User: The target is an HPt domain-containing protein from Pseudomonadaceae: MPDSLGILARQVGPVRHASADLVLNQSGVFMFERLSDLDPTVQDMLRDLMQDDYQLLLQTFLQDTDRRLCQLHDNLHRHNWEGFRQAAHSFKGSCSNMGALALRQACEQAEDAARNADPVAAAQVCALLDRLSLRIRPQLACRY

The starting design is a 63-residue minibinder: MTPLEQAKVEVKEAFLRALAFIQGVNHRFSLGTSTRTRSEDPEIGDGYLDEVPDALARYRAVA

Structure prediction before any mutation:
């Protein structure tokens, strides 16, 4: 099975000071399968703060996520590395505000791929972002 | 109003302004009128997103 995610071998333990291990086994990509898709504490806070507007917040985030994924794919297709980096950076900010932990981490990897002008890494991370975005939708829908 | 209650209002209002901006961008995107990044179109930039983190930081300082 081809692995378009660039998932590393499962030898990476707790991320403490193991930067040498990460350098040896991968292009700086962590195994982040253990990150939740969504920080429930952030979401509970947002529900309390937004009240009747909480559903609008979630719907808008999901629509905006679709748009941002399109921007990333388009910039990658055009080999526009600064545009890709800026789209990833902006998407990371949106994910941070919503507590979308796995997506935020993947956005950091997208920024790194752009800084390295690495089209293979960028394509892998876009595929990962697509999958993570699909995975988070039912989790947000359950919070209505 | 307590400082905590005021900070909650400020976060909600910052998010509402950000949502209004994003909804405009999403609408234009759905019409095929904008696919630009921040560097190509200042109206699509992250300026509104700074307001939300700033409000959240003020909320966390009093919570």
């Amino acid at each position: 099975m081809p692995d378009s995610l660039g998932i590393l071998a499962r030898q990476v333990g707790p991320v403490r000071h193991a930067s040498a291990d990460l350098v040896l086994n991968q292009s700086g990509v962590f195994m982040f399968e253990r990150l939740s898709d969504l920080d429930p504490t952030v979401q509970d806070m947002l529900r309390d703060l937004m009240q009747d507007d909480y559903q609008l917040l979630l719907q808008t985030f999901l629509q905006d996520t679709d748009r941002r994924l399109c921007q990333l794919h388009d910039n990658l297709h055009r080999h526009n590395w600064e545009g890709f980096r800026q789209a990833a950076h902006s998407f990371k900010g949106s994910c941070s505000n919503m507590g979308a932990l796995a997506l935020r981490q993947a956005c950091e990897q997208a920024e790194d791929a752009a800084r390295n002008a690495d089209p293979v890494a960028a394509a892998q991370v876009c595929a990962l972002l697509d999958r993570l975005s699909l995975r988070i939708r039912p989790q947000l829908a359950c919070r209505y | 109003m307590t400082p905590l209650e005021q900070a909650k209002v400020e976060v909600k209002e910052a998010f509402l302004r950000a949502l209004a901006f994003i909804q405009g961008v999403n609408h234009r995107f759905s019409l095929g009128t904008s696919t630009r990044t921040r560097s190509e179109d200042p109206e699509i930039g992250d300026g509104y997103l700074d307001e939300v983190p700033d409000a959240l930081a003020r909320y966390r300082a009093v919570a």

Where do they meet?

Reply: Two binder helices lie against a largely helical site, running from a hydrophobic patch around the target's Leu49 and Met50 to a polar area around its Arg67 and Ser90. Every structure and outcome here is computed, and none is measured.

User: What does changing the binder's proline 42 to asparagine do?

Reply: Pro42, in the second helix, has no lasting target contact. The predicted effect is strongly positive, making this the reference, the best design so far and the base for further changes. Asn42 hydrogen-bonds to the target's Arg67, Gln71 and Gln86 and rests against Ser90, while the binder's Leu49 backbone bonds to target Asn97. Both the new bonds and removing a helical proline may help.

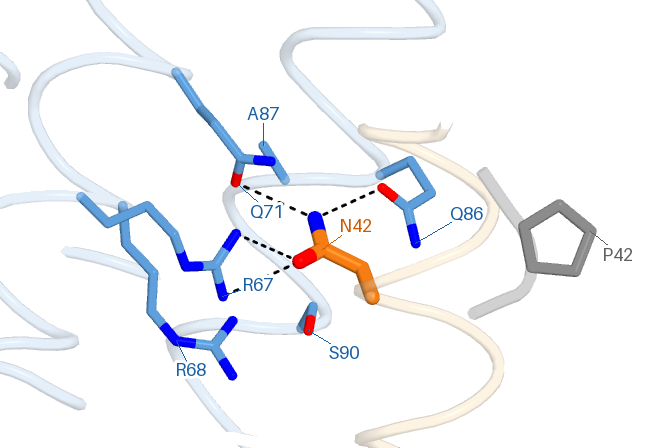
Proline 42 (gray) to asparagine (orange), with the old binder overlaid on the new pose and target Arg67, Gln71, Gln86 and Ser90 in blue. Only one of the repeated predictions is pictured each time, with dashes for its possible hydrogen bonds; the text counts only contacts that most of the models share.

User: And phenylalanine 15 to serine?

Reply: In the first helix, Phe15 nestles among the target's Leu46, Met50, Leu57 and Asn97. The predicted effect is neutral, so the reference stands. Serine keeps only Met50, and the contacts do not explain why losing the others costs so little.

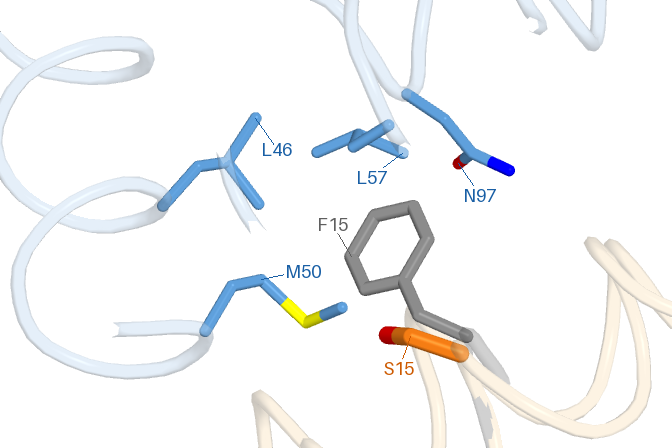
Phenylalanine 15 to serine, with target Leu46, Met50, Leu57 and Asn97.

User: What about arginine 60 to histidine?

Reply: Arg60, late in the second helix, grazes target Met45. The change is predicted to be neutral and is dropped. Histidine makes the same glancing contact, suggesting a peripheral position.

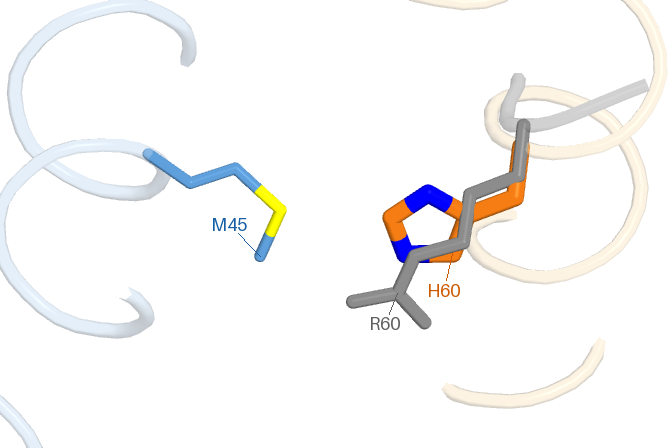
Arginine 60 to histidine, with target Met45.

User: How does phenylalanine 29 to glutamate fare?

Reply: Phe29, in the first helix, lies against target Arg67 and Cys70. Here the predicted effect is positive, and the reference takes on Glu29. It forms a salt bridge with Arg67, so complementary charge probably helps. Elsewhere, the binder's Ser39 backbone bonds to target Gln86, while binder Asn26 and Asn42 lose some contacts.

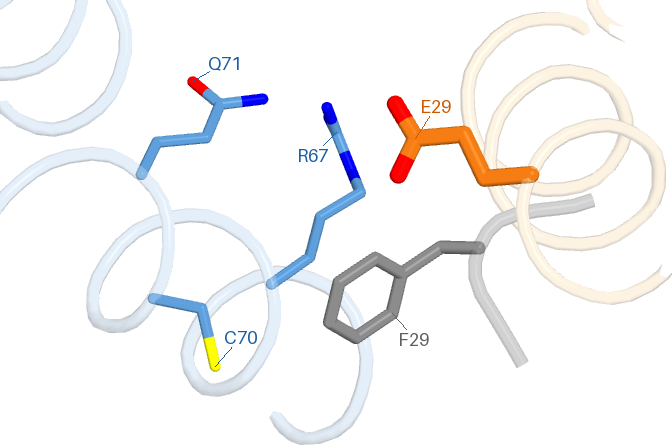
Phenylalanine 29 to glutamate, with target Arg67, Cys70 and Gln71.

User: And arginine 38 to asparagine?

Reply: From the second helix, Arg38 touches target Gln71 and pairs with Asp74. With a neutral predicted effect, the reference stays. Asparagine keeps Gln71 but loses the salt bridge, which therefore seems dispensable.

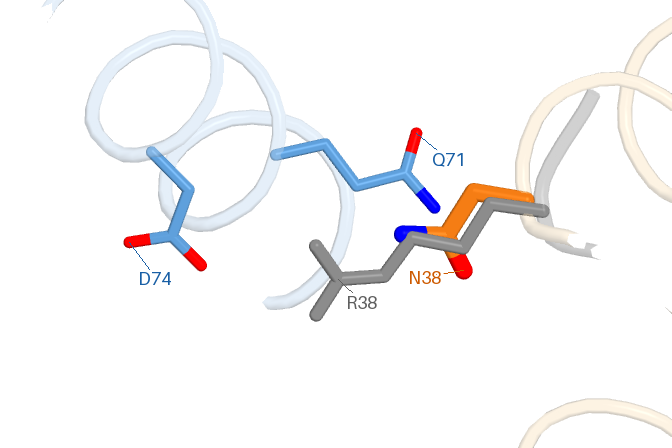
Arginine 38 to asparagine, with target Gln71 and Asp74.

User: What happens in the trial of aspartate 46 to asparagine?

Reply: Asp46, in the second helix, touches and hydrogen-bonds to target Ser90. The predicted effect is negative, so aspartate stays. Asparagine keeps both interactions, but binder Asn42 loses target Ser90 while bonding to Arg68, and binder Leu49 loses target Ser94. The negative charge may matter for seating this helix.

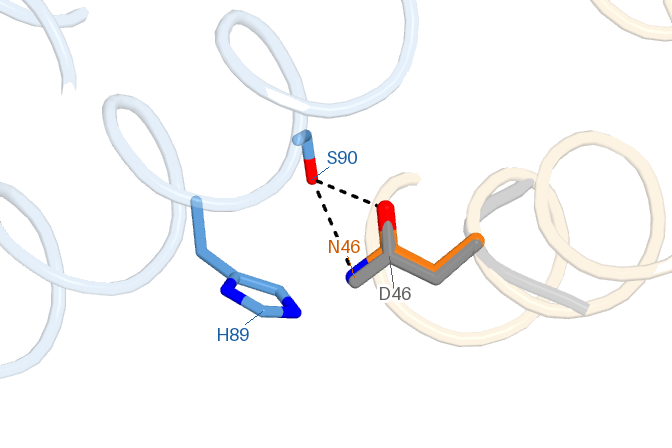
Aspartate 46 to asparagine, with target His89 and Ser90.

User: What about valine 9 to arginine?

Reply: Val9, in the first helix, makes no consistent target contact. The prediction is neutral, and valine remains. Arginine finds no partner either, probably because the position lies outside the interface.

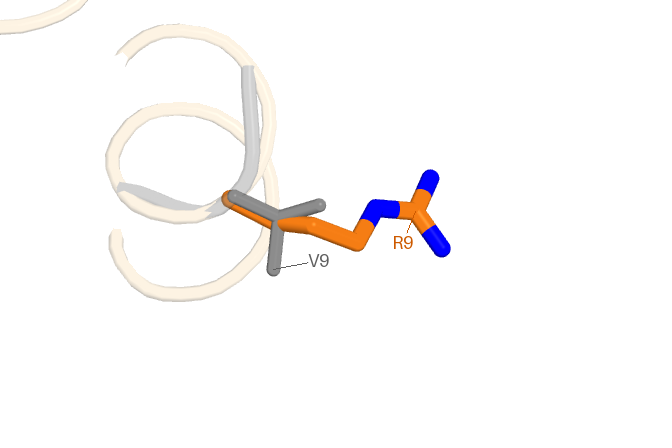
Valine 9 to arginine, with no target residue near enough to show.

User: And isoleucine 22 to tyrosine?

Reply: Ile22, in the first helix, rests on target Thr60 and Asp64. The predicted effect comes out neutral, leaving the reference unchanged. Tyrosine keeps Asp64 and trades Thr60 for packing and a hydrogen bond with target Arg68. Other contacts shift too, and gains may offset losses.

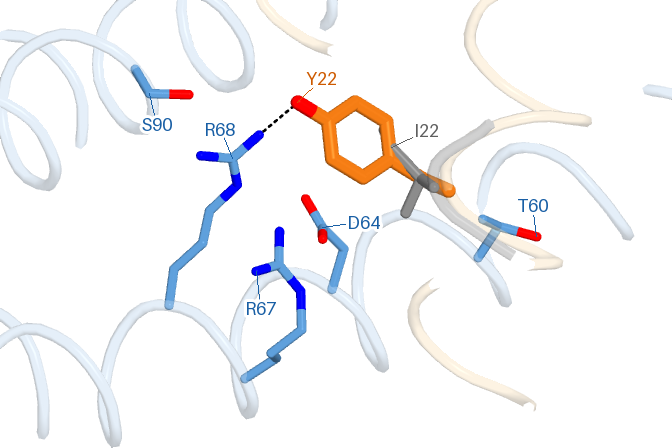
Isoleucine 22 to tyrosine, with target Thr60, Asp64 and Arg68.

User: How about valine 25 to tryptophan?

Reply: Val25, in the first helix, leans on target Arg67. This change has a negative predicted effect and is set aside. Tryptophan also reaches target Arg68, nearby contacts rearrange, and binder Asn42 loses target Ser90. The bulky ring may disturb how the helices sit, despite touching more.

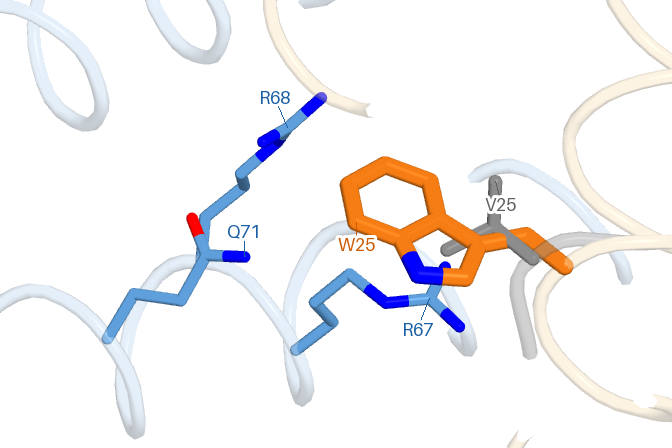
Valine 25 to tryptophan, with target Arg67, Arg68 and Gln71.

User: And asparagine 26 to isoleucine?

Reply: In the reference, Asn26 hydrogen-bonds from the first helix to target Arg67. The predicted effect is positive, and Ile26 joins the reference. It gives up that bond to lie against target Gln63 and Asp64, while binder Gln23 gains packing with target Thr60 and a bond to Gln63. A branched hydrophobic side chain probably fits the carbon portions of these polar residues.

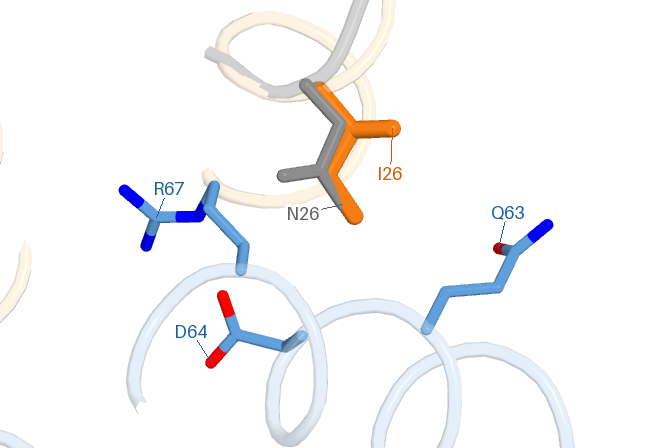
Asparagine 26 to isoleucine, with target Gln63, Asp64 and Arg67.

User: What does isoleucine 22 to valine do?

Reply: Ile22 still touches target Thr60 and Asp64. Shortening it is neutral in the prediction, so isoleucine stays. Valine keeps only Asp64, and binder Gln23 loses its recent gains. As with tyrosine, the Thr60 contact from this position appears optional.

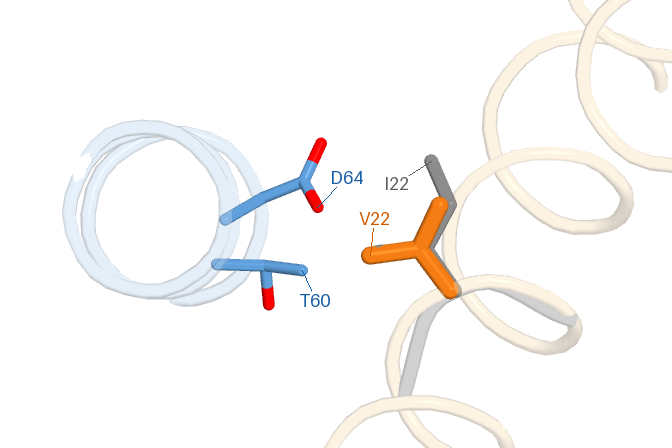
Isoleucine 22 to valine, with target Thr60 and Asp64.

User: And lysine 12 to arginine?

Reply: Lys12, in the first helix, touches target Met50 and Asp53, bonding to the former's backbone and forming a salt bridge with the latter. The predicted effect is neutral, and lysine remains. Arginine retains the Met50 packing and the salt bridge, so the backbone bond seems to add little.

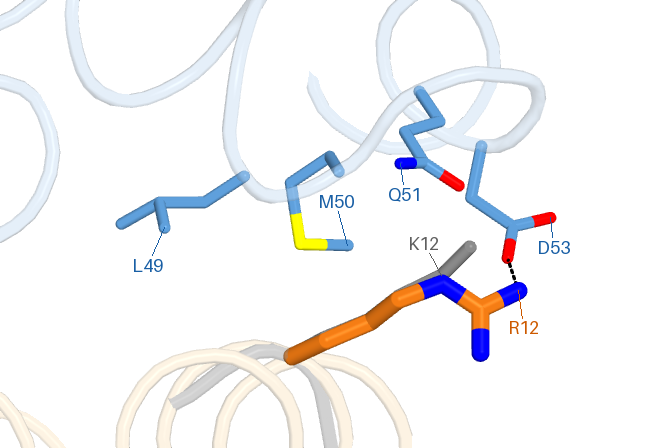
Lysine 12 to arginine, with target Met50 and Asp53.

User: What about asparagine 42 to tyrosine?

Reply: Asn42 now bonds to target Gln71 and touches Ser90. A neutral predicted effect leaves it in place. Tyrosine keeps both contacts and adds target Gln86 and Ala87, while binder Val25 and Glu29 lose packing against target Arg67. A non-proline residue that bonds to Gln71 may be enough here.

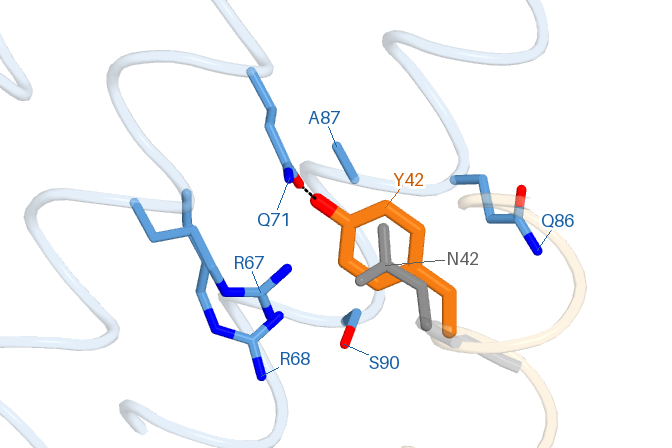
Asparagine 42 to tyrosine, with target Gln71, Gln86, Ala87 and Ser90.

User: How does the trial of alanine 20 to proline go?

Reply: Ala20 sits within the first helix, without a stable target contact. The predicted effect is strongly negative, and alanine stays. Proline has no partner either, but binder Ser39 and Leu49 lose their backbone bonds to target Gln86 and Asn97. Lacking a backbone amide hydrogen, proline probably distorts the helix and unsettles the wider interface.

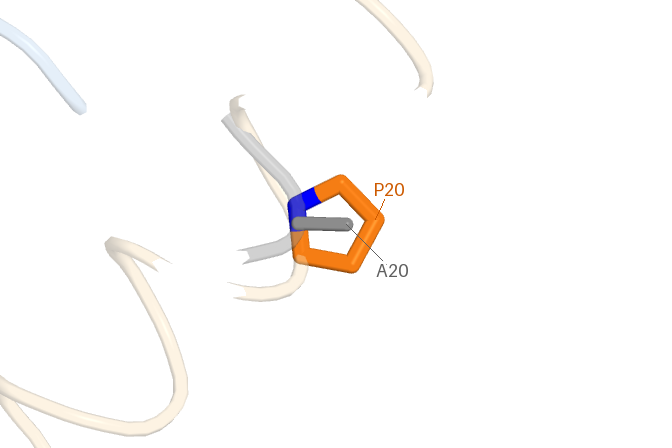
Alanine 20 to proline, with no target residue near enough to show.

User: And serine 39 to histidine?

Reply: Ser39, in the second helix, bonds to target Gln86 through both backbone and side chain. The reference holds, as the predicted effect is neutral. Histidine preserves both bonds, and its added packing against Gln86 apparently contributes little.

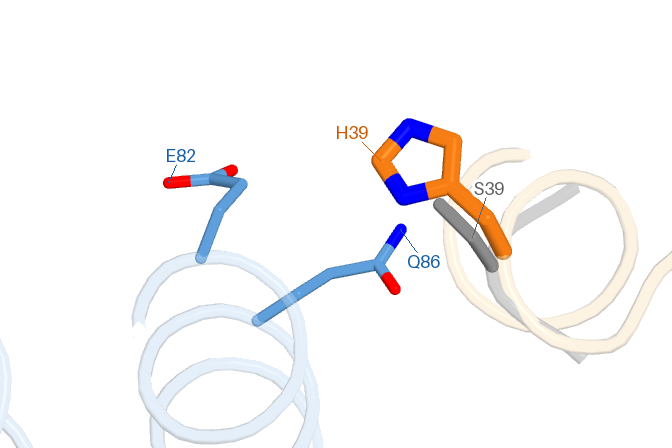
Serine 39 to histidine, with target Glu82 and Gln86.

User: What about valine 52 to serine?

Reply: Val52, in the second helix, sits against target Asn97. This has a strongly negative predicted effect, so valine is kept. Serine only brushes Asn97 and, despite gains elsewhere, binder Arg38 loses target Gln71 and binder Ser39 its bonds to target Gln86. Valine's hydrophobic bulk may hold this helix in position.

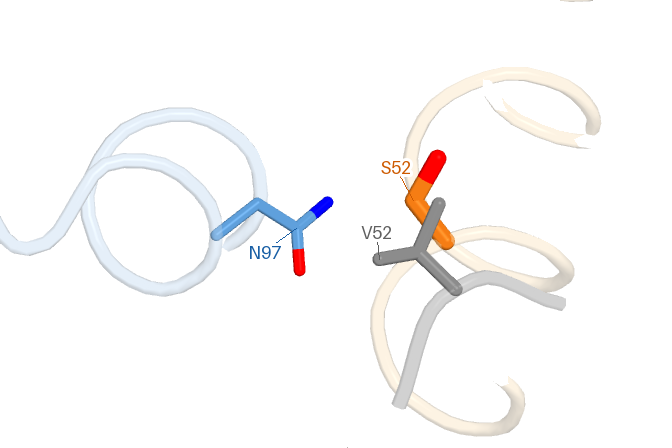
Valine 52 to serine, with target Asn97.

User: And lysine 12 to glutamate?

Reply: Lys12 still engages target Met50 and Asp53. Reversing its charge is predicted to be neutral, and the reference stands. Glutamate touches Met50 but puts a like charge beside Asp53, while target Gln86 bonds to binder Asn42 instead of Ser39. The contacts do not explain this tolerance.

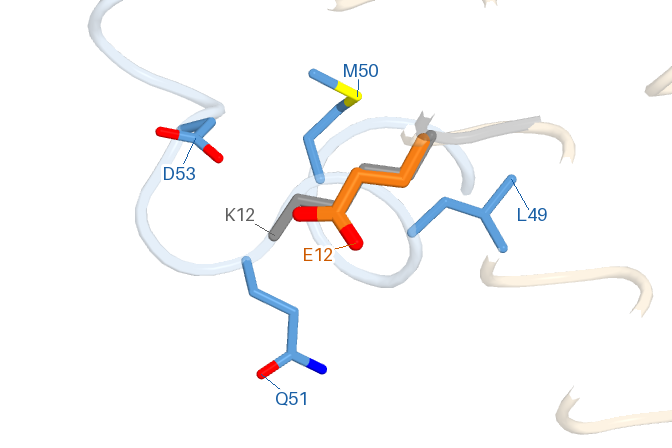
Lysine 12 to glutamate, with target Met50 and Asp53.

User: Which design is best overall?

Reply: It combines proline 42 to asparagine, phenylalanine 29 to glutamate and asparagine 26 to isoleucine. Against the start, the predicted effect is strongly positive, and the interface is modelled with confidence. Its sequence is: MTPLEQAKVEVKEAFLRALAFIQGVIHRESLGTSTRTRSEDNEIGDGYLDEVPDALARYRAVA

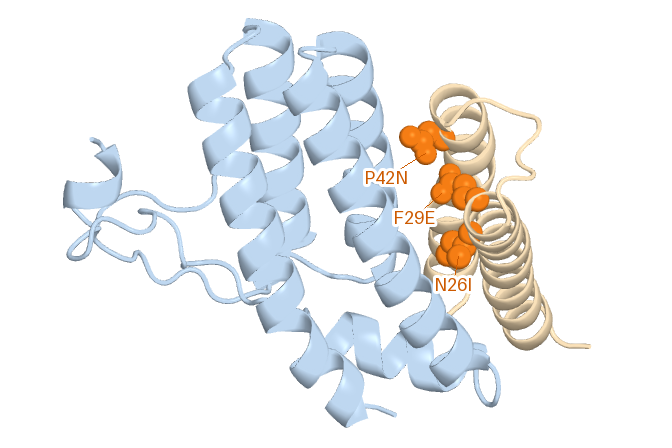
The final complex, with the target pale blue, the binder pale orange and the changed side chains as orange spheres.

User: What does this target want from a binder?

Reply: On the binder's first helix, the predictions favor glutamate at 29 facing target Arg67, isoleucine at 26 against target Gln63 and Asp64, and a compact residue at 25. On the second, they favor a hydrogen-bonding residue at 42 near target Gln71, aspartate at 46 by target Ser90, and hydrophobic valine at 52 against target Asn97.

Binder Val11, Leu16 and Leu19 cover the hydrophobic end of the site, though no trial tests them. Positions 12, 15, 22, 38 and 39 touch the target yet tolerate the changes tried. The predictions argue against proline at helical positions 20 and 42, a bulky ring at 25, removing the charge at 46, and a small polar residue at 52.